Researcher: The target is a DUF1893 domain-containing protein, and the binder is a nanobody.

Target sequence: MNINDLKEILLNDNHTIVIYKNDASVFVSDDRGVVPLMKLLQEDKSQLLDSIVVDKVIGKAAALLMVFAGVKEVFTPTISSPAVEVFKNHDIKITFDSEVDRIINRKGDGLCPMETLCLDIDNPEEAFFRISRFQEIGNRGIDS

Starting nanobody: EVQLVESGGGLVQAGGSLRLSCVASGITLSDRLLAWYRQPPGNERDWVATILLDITAYADSVKGRFTVSRDNAKNTLYLQMNSLEPEDTATYYCWDYQEDIWGQGTLVTVSS

Here is the predicted structure of the unmutated complex.
């Protein structure tokens, strides 16, 4: 299975992300942002090594996580300029249709919160740490 | 009802300093992802700074000059702005990720 096969799955079935994993299984998700990447990395960091990823929208946070995970090849219809710089610096094969200055949150009124946490760093391990801290807040909810 | 209210804006000469405040009611600001944005006249709203627990992040244009902080006892988010330049002229907004609410903004004008 190659990147063109994954593009077909993404577009025809209207998923948000499709991953061909190193155990030859295919993962699909409709969740946006870094949620599916964090889920897989937290289960087993090694399961994404040498994987192929097709994702509808990639920002810097997701790019850093893909580098952290050891992803081999990536395609996205839409990528942010900070994410392009991440891939250039890390020798991951990346193809994309269009480049934008920033990734807007789901409501369209500001930057994705993951992007703001990662825009001023370049270290993939630090990105994983910061996103993990954000998820800790979300898992705890609003403390009473 | 949940509200964020910014204050502390005004006219300042280049090289000066201001501290903006964002007071919250209806929510407690501790343990939240909070941010400052600014909208220069005639332009889009731009990200300035984010705070999450002990993590802070800044736009390149303000790094080293601005400091975001939070006072949990006062339920207030701050933006300390030093070495202000005319390009910093904008309406500044605070934002809470969890409730997805904005304040009404406070205008900062930096004169040359």
């Amino acid at each position: 299975m190659n990147i063109n096969d994954l593009k077909e799955i993404l577009l025809n079935d209207n998923h948000t992300i499709v991953i061909y994993k190193n155990d030859a299984s295919v993962f699909v998700s409709d969740d946006r942002g870094v949620v599916p990447l964090m889920k897989l990395l937290q289960e087993d960091k090694s399961q994404l090594l040498d994987s192929i990823v097709v994702d509808k929208v990639i920002g810097k946070a997701a790019a850093l996580l893909m580098v952290f995970a050891g992803v081999k090849e990536v395609f996205t219809p839409t990528i942010s300029s900070p994410a392009v710089e991440v891939f250039k610096n890390h020798d991951i094969k990346i193809t994309f249709d269009s480049e934008v200055d920033r990734i807007i949150n789901r409501k369209g009124d500001g930057l994705c919160p993951m992007e703001t946490l990662c825009l001023d760093i370049d270290n993939p391990e630090e990105a994983f740490f910061r996103i993990s801290r954000f998820q800790e807040i979300g898992n705890r909810g609003i403390d009473s | 009802e949940v509200q964020l209210v910014e204050s502390g804006g005004g006219l300042v000469q280049a090289g000066g300093s201001l501290r903006l405040s964002c007071v919250a009611s209806g929510i407690t600001l501790s343990d939240r992802l909070l941010a400052w944005y600014r909208q220069p006249p005639g332009n889009e709203r731009d990200w300035v700074a984010t705070i999450l627990l002990d993590i802070t992040a800044y736009a390149d244009s303000v790094k080293g000059r601005f400091t975001v902080s939070r006072d949990n006892a006062k339920n207030t988010l701050y933006l300390q702005m030093n070495s202000l330049e005319p390009e910093d002229t904008a309406t500044y907004y605070c934002w809470d990720y969890q409730e997805d609410i904005w304040g009404q903004g406070t205008l900062v004008t930096v004169s040359s």

Where do they meet?

Modeller: The site is a helical surface where the target's nonpolar P113, L117, F134 and I137 lie near T116, R130 and R133, flanked by loops carrying K107, D109, L111 and D120. All structures and binding changes here come from computation, not laboratory measurement. Numbering runs sequentially along each chain, without an antibody scheme.

Researcher: The starting nanobody is our working design. True or false: L52Y+D54G+Q98E would favor binding.

Modeller: False; it is predicted to disfavor binding. In the binder's CDR2, L52 rests against the target's L117 and F134, while D54 grazes R133. Q98 in CDR3 skims G141 and I142. The variant has no reliable pose. Tyrosine may be too bulky at 52, but its effect is not isolated.

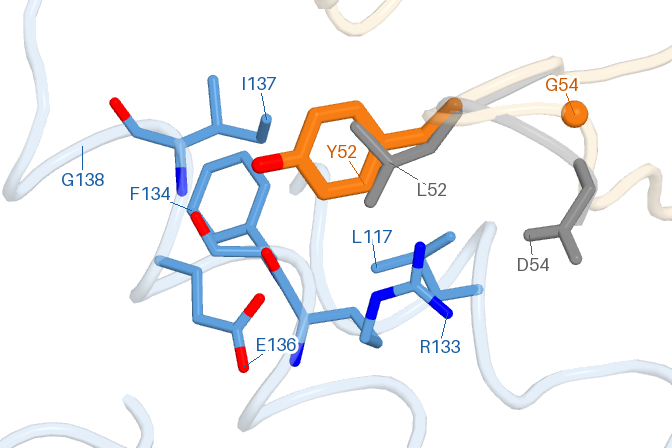
L52Y+D54G overlaid on the earlier pose near target L117, R133 and F134, with old side chains gray, new ones orange and target residues blue. The close-ups each come from a single predicted structure, whose polar contacts are dashed; the discussion ignores those that don't recur across predictions.

Researcher: Is L33M+T50A+Y97E harmful or helpful to the complex?

Modeller: Harmful, by prediction. Binder L33 in CDR1 contacts the target's P113, L117 and F134, Y97 in CDR3 also covers P113 and F134, and T50 in CDR2 hydrogen-bonds to T116. The new contacts are uncertain, but alanine lacks threonine's hydroxyl and glutamate would bring charge to a nonpolar patch. Either could hurt.

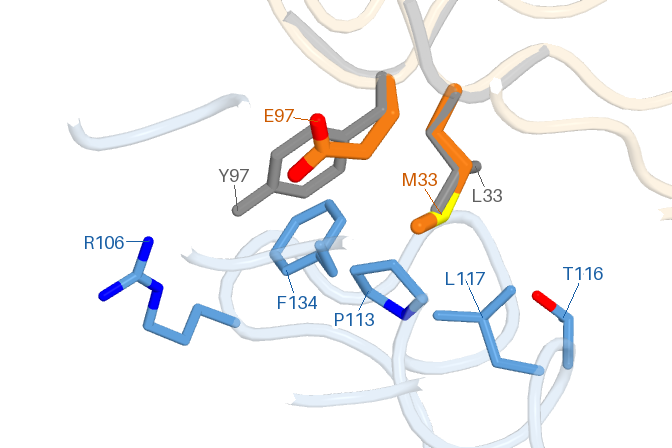
L33M+Y97E overlaid on the earlier pose near target P113, L117 and F134.

Researcher: What does I55E+A57H do to the strength of the complex?

Modeller: It is predicted to weaken it. In CDR2, I55 lies along the target's R130 and R133, and A57 lightly touches T116, D120 and R130. Glutamate beside arginines sounds attractive, yet the variant cannot be placed with confidence. Perhaps nonpolar packing along those side chains matters more, or histidine crowds its neighbors.

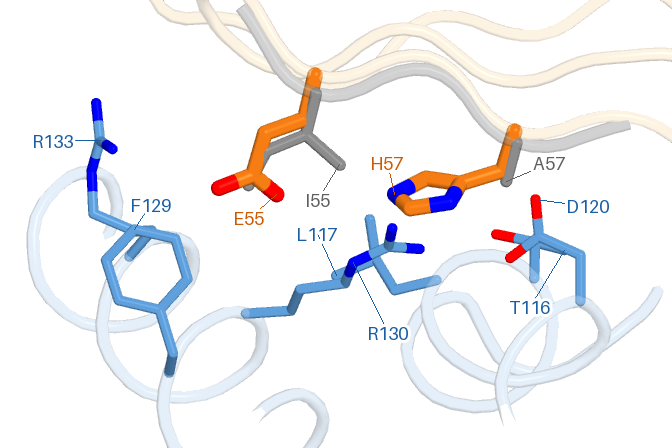
I55E+A57H overlaid on the earlier pose near target D120, R130 and R133.

Researcher: Following L34T+L52Y+L53K, how does the binder compare with the working design?

Modeller: It is expected to bind worse. L34 in CDR1 has no lasting target contact, whereas CDR2's L52 meets the target's L117 and F134, and L53 meets I137. No dependable pose emerges. Making all these leucines more polar may spoil the hydrophobic fit or the nanobody's own packing.

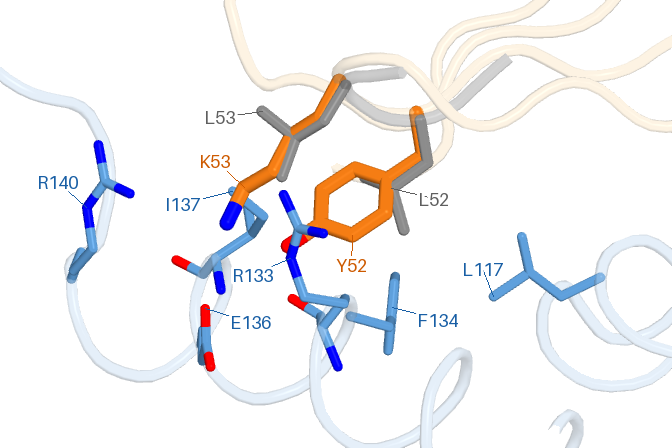
L52Y+L53K overlaid on the earlier pose near target L117, F134 and I137.

Researcher: Choose one label for I55E+Q98E+D100E: beneficial, detrimental or neutral.

Modeller: Detrimental, as modelled. Beforehand, binder I55 lies against R130 and R133, Q98 makes only glancing contact, and D100 in CDR3 forms a salt bridge with the target's K107, close to the like-charged D109. The variant's arrangement is unresolved. I55E appears in another losing combination, though never alone, so it is only a suspect.

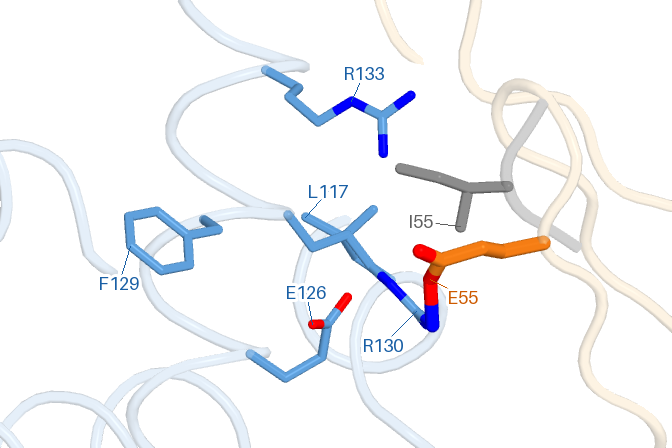
I55E beside target F129, R130 and R133.

Researcher: True or false: relative to the working design, L33V+Q98M would favor binding.

Modeller: True in the prediction, and this becomes the working design. Binder V33 keeps the target's P113 and F134 but gives up L117, while M98 packs against I137 where glutamine only skimmed the surface. Binder T50 and A57 now reach L117, and L52 reaches R133. The smaller valine may let CDR2 settle closer, though this variant cannot divide the credit.

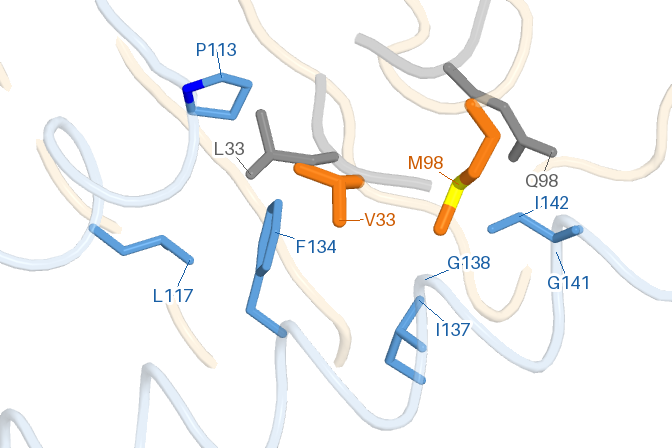
L33V+Q98M beside target P113, L117, F134 and I137.

Researcher: Is T56Y+A57K+Y58N harmful or helpful?

Modeller: Very harmful to predicted binding. In this CDR2 stretch, T56 brushes the target's D120 and R130, A57 sits against L117, and Y58 makes a backbone hydrogen bond to D120. There is no trustworthy new pose. A long, charged lysine may not fit where alanine does, but the other mutations could contribute.

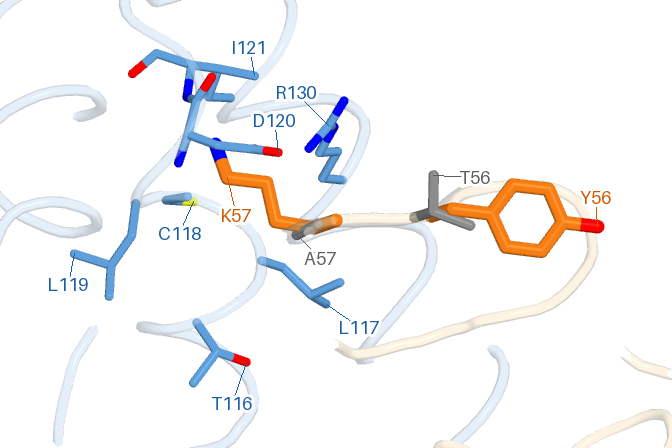
T56Y+A57K overlaid on the earlier pose near target L117, D120 and R130.

Researcher: What does V33L alone do to the strength of the complex?

Modeller: It weakens the modelled complex. Leucine regains the target's L117 and keeps F134 but loses P113. Binder T50 and A57 come off L117, and W95 in CDR3 comes off P113. This reversal isolates valine's benefit and suggests that a shorter side chain lets its neighbors pack.

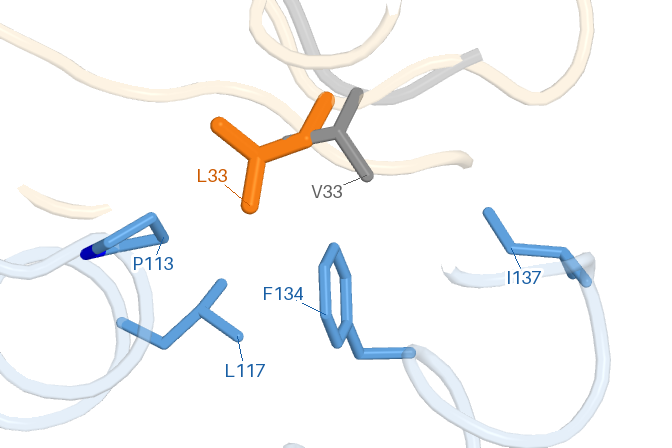
V33L beside target P113, L117 and F134.

Researcher: Following L53V+Y58W+D100M, how does the binder compare?

Modeller: It is predicted to bind far better, and becomes the working design. Binder D100 had no steady contact left; M100 lies against the target's K107 and makes a backbone hydrogen bond to it. W58 retains the backbone bond to D120, and V53 only grazes R133 and I137, where leucine packed against I137. In the framework, Y37 gains G110, and W102 packs and hydrogen-bonds with D109, although CDR2's I55 loses R133. Removing a negative charge near D109 may let that target loop approach.

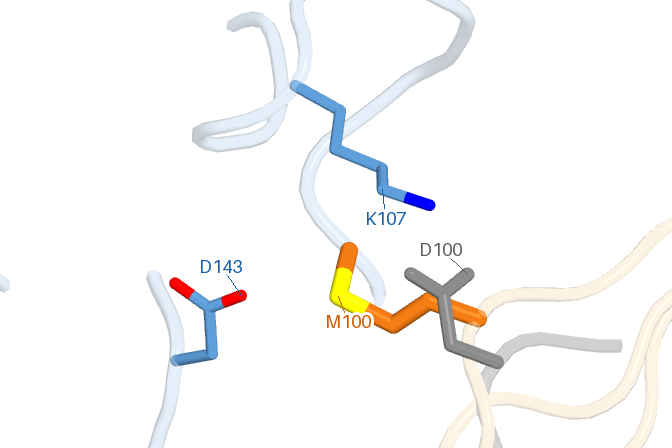
D100M beside target K107 and D143.

Researcher: Which label fits V33L+V53R+D54G: beneficial, detrimental or neutral?

Modeller: Strongly detrimental, by prediction. In the working design, V33 contacts the target's F134 and I137, V53 sits lightly by R133 and I137, and D54 forms a salt bridge with R133. The variant has no convincing placement. Besides restoring the less favored leucine, it removes an acid and adds a positive charge beside R133, which could cause repulsion.

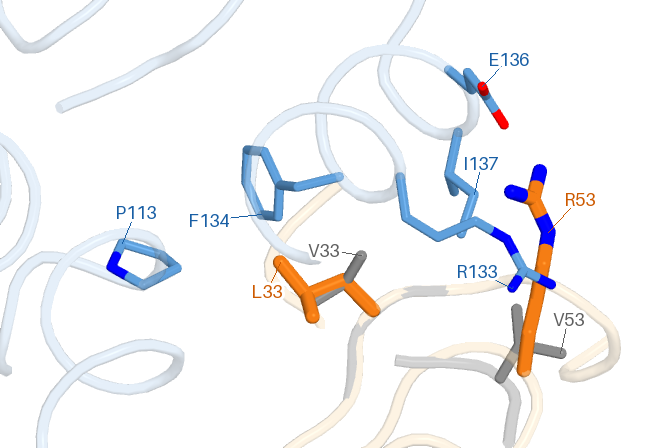
V33L+V53R overlaid on the earlier pose near target R133, F134 and I137.

Researcher: True or false: W58Y+M100E would favor binding.

Modeller: False; predicted binding falls sharply. Both positions lose their backbone hydrogen bonds, leaving Y58 scarcely touching the target's D120 and E100 scarcely touching K107. Framework Y37 shifts from G110 and L111 to T116, and W47 loses L111, although binder R45 gains a backbone bond to R102. Glutamate forms no salt bridge with K107, perhaps because the nearby D109 discourages an acid.

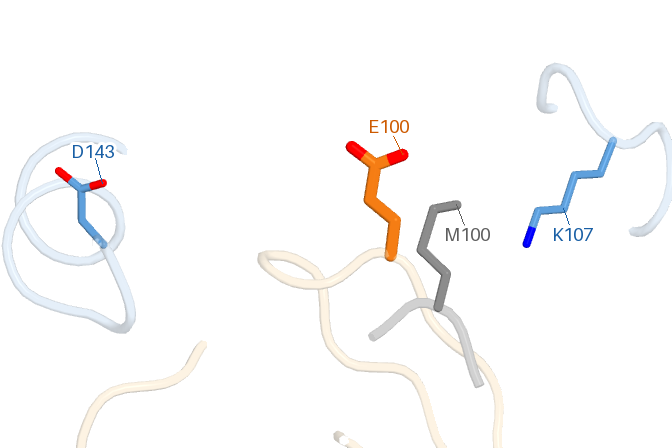
M100E beside target K107 and D143.

Researcher: Is V53L harmful or helpful?

Modeller: Markedly harmful in the prediction. Leucine packs against the target's I137, which valine only brushes, and binder T50 gains packing with T116. These contacts do not explain the loss, but the single mutation shows that valine matters here.

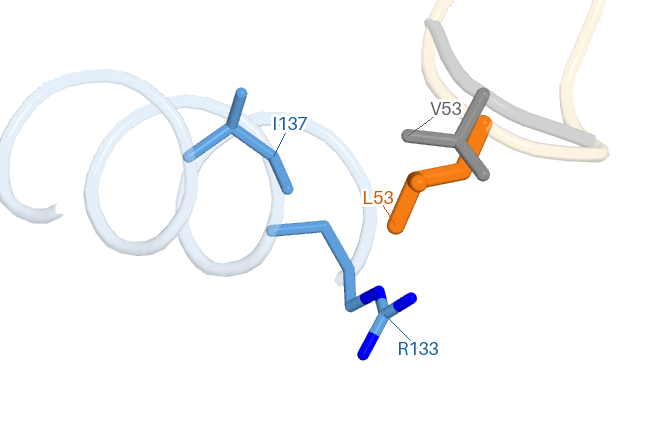
V53L beside target R133 and I137.

Researcher: What does M100Y do to the strength of the complex?

Modeller: Nothing notable is predicted, so M100 stays. Tyrosine still lies against the target's K107, without the backbone hydrogen bond. That suggests a sizeable uncharged side chain along the lysine matters more than the bond.

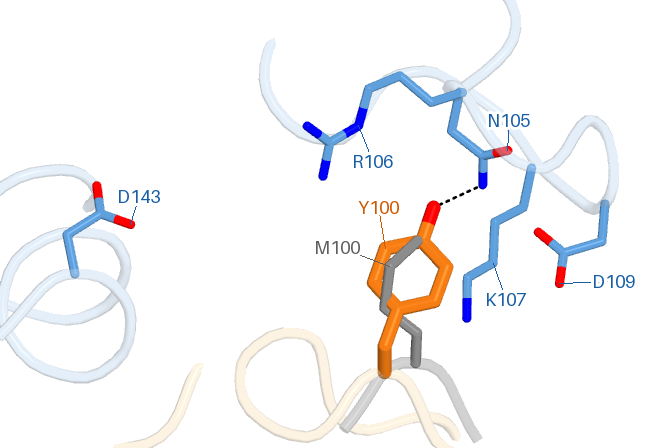
M100Y beside target R106, K107 and D109.

Researcher: Following T50D+W95F+Y97F, how does binding compare with the working design?

Modeller: It is expected to be far worse. Binder T50 hydrogen-bonds to the target's T116 and contacts L117, W95 rests on P113, and Y97 covers P113 and F134. The new geometry is uncertain. Burying a charge beside L117 and trimming the aromatic cover over P113 are both plausible costs.

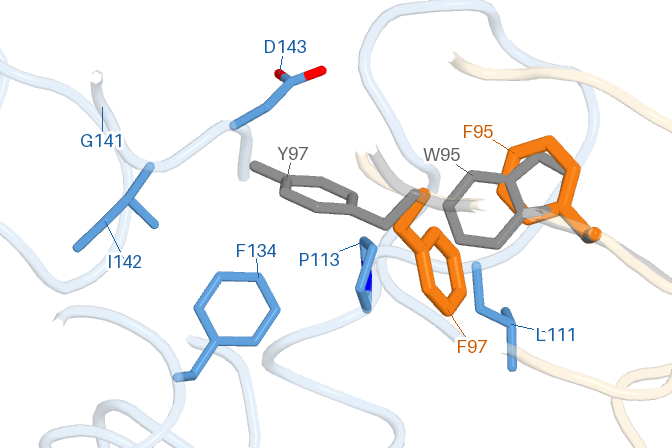
W95F+Y97F overlaid on the earlier pose near target L111, P113 and F134.

Researcher: Choose a label for W58R+Y97F: beneficial, detrimental or neutral.

Modeller: Detrimental, by a large computed margin. Binder R58 preserves the backbone bond to the target's D120, so that bond alone is not enough. F97 keeps P113 but loses F134. Either the missing tryptophan ring or the altered packing at 97 could be responsible.

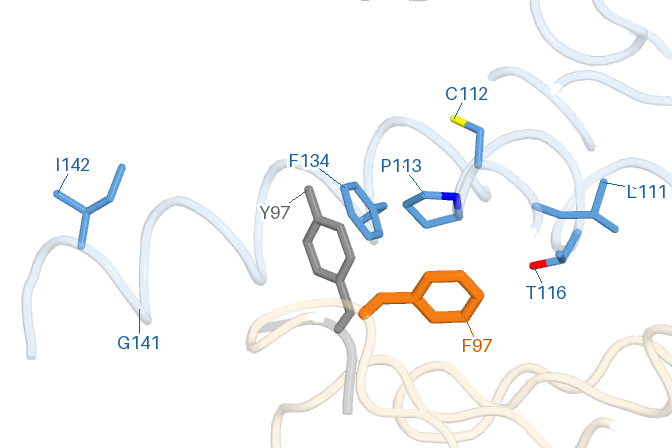
Y97F beside target P113 and F134.

Researcher: True or false: relative to the working design, M98Q would favor binding.

Modeller: True, as predicted, and the mutation is kept. Binder M98 now only skims the target's I137 and G138. Glutamine hydrogen-bonds to the backbone of I137 and packs against G138. It made little contact in the starting design, so its value seems to depend on the surrounding mutations.

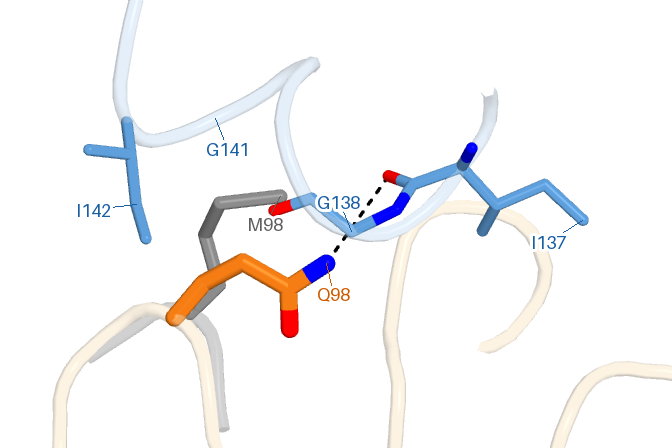
M98Q beside target I137 and G138.

Researcher: Which design is best overall?

Modeller: The one carrying L33V+L53V+Y58W+D100M, with Q98 restored. Its predicted binding is far better than the starting nanobody's, and its interface is modelled with confidence.

Final sequence: EVQLVESGGGLVQAGGSLRLSCVASGITLSDRVLAWYRQPPGNERDWVATILVDITAWADSVKGRFTVSRDNAKNTLYLQMNSLEPEDTATYYCWDYQEMIWGQGTLVTVSS

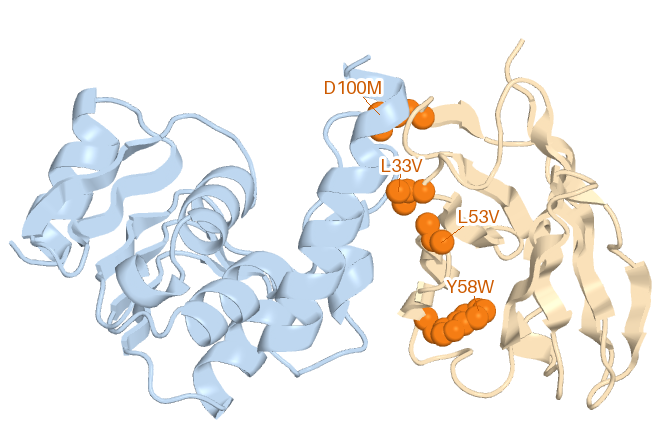
The whole final complex, with the target pale blue, the binder pale orange and side chains that differ from the start as orange spheres.

Researcher: What does this target want from a binder?

Modeller: The predictions favor close nonpolar packing over the target's P113, L117, F134 and I137. The binder supplies it with aromatic W95 and Y97, aliphatic L52, small A57, and valines at 33 and 53, where single mutations show leucine to be worse. Nearby, binder I55 lies against F129 and R130, and framework W47 covers L111, T116 and L119.

Around that core, the favored design pairs binder T50 with target T116, D31 with R140, and W102 with D109, while Y37, K63 and Q98 hydrogen-bond to the target's backbone. Position 100 suits a large uncharged residue against K107, either methionine or tyrosine. Tryptophan at 58, with its backbone bond to D120, belongs to the best designs, though its own contribution is never isolated.

The predictions also argue against acids at 50, 55, 97 and 100, positive charges at 53, 57 and 58, and tyrosine at 52. Those cautions come from combined mutations, so each is tentative, but together they suggest that a nearby opposite charge is a poor reason to give up a well-fitting nonpolar side chain.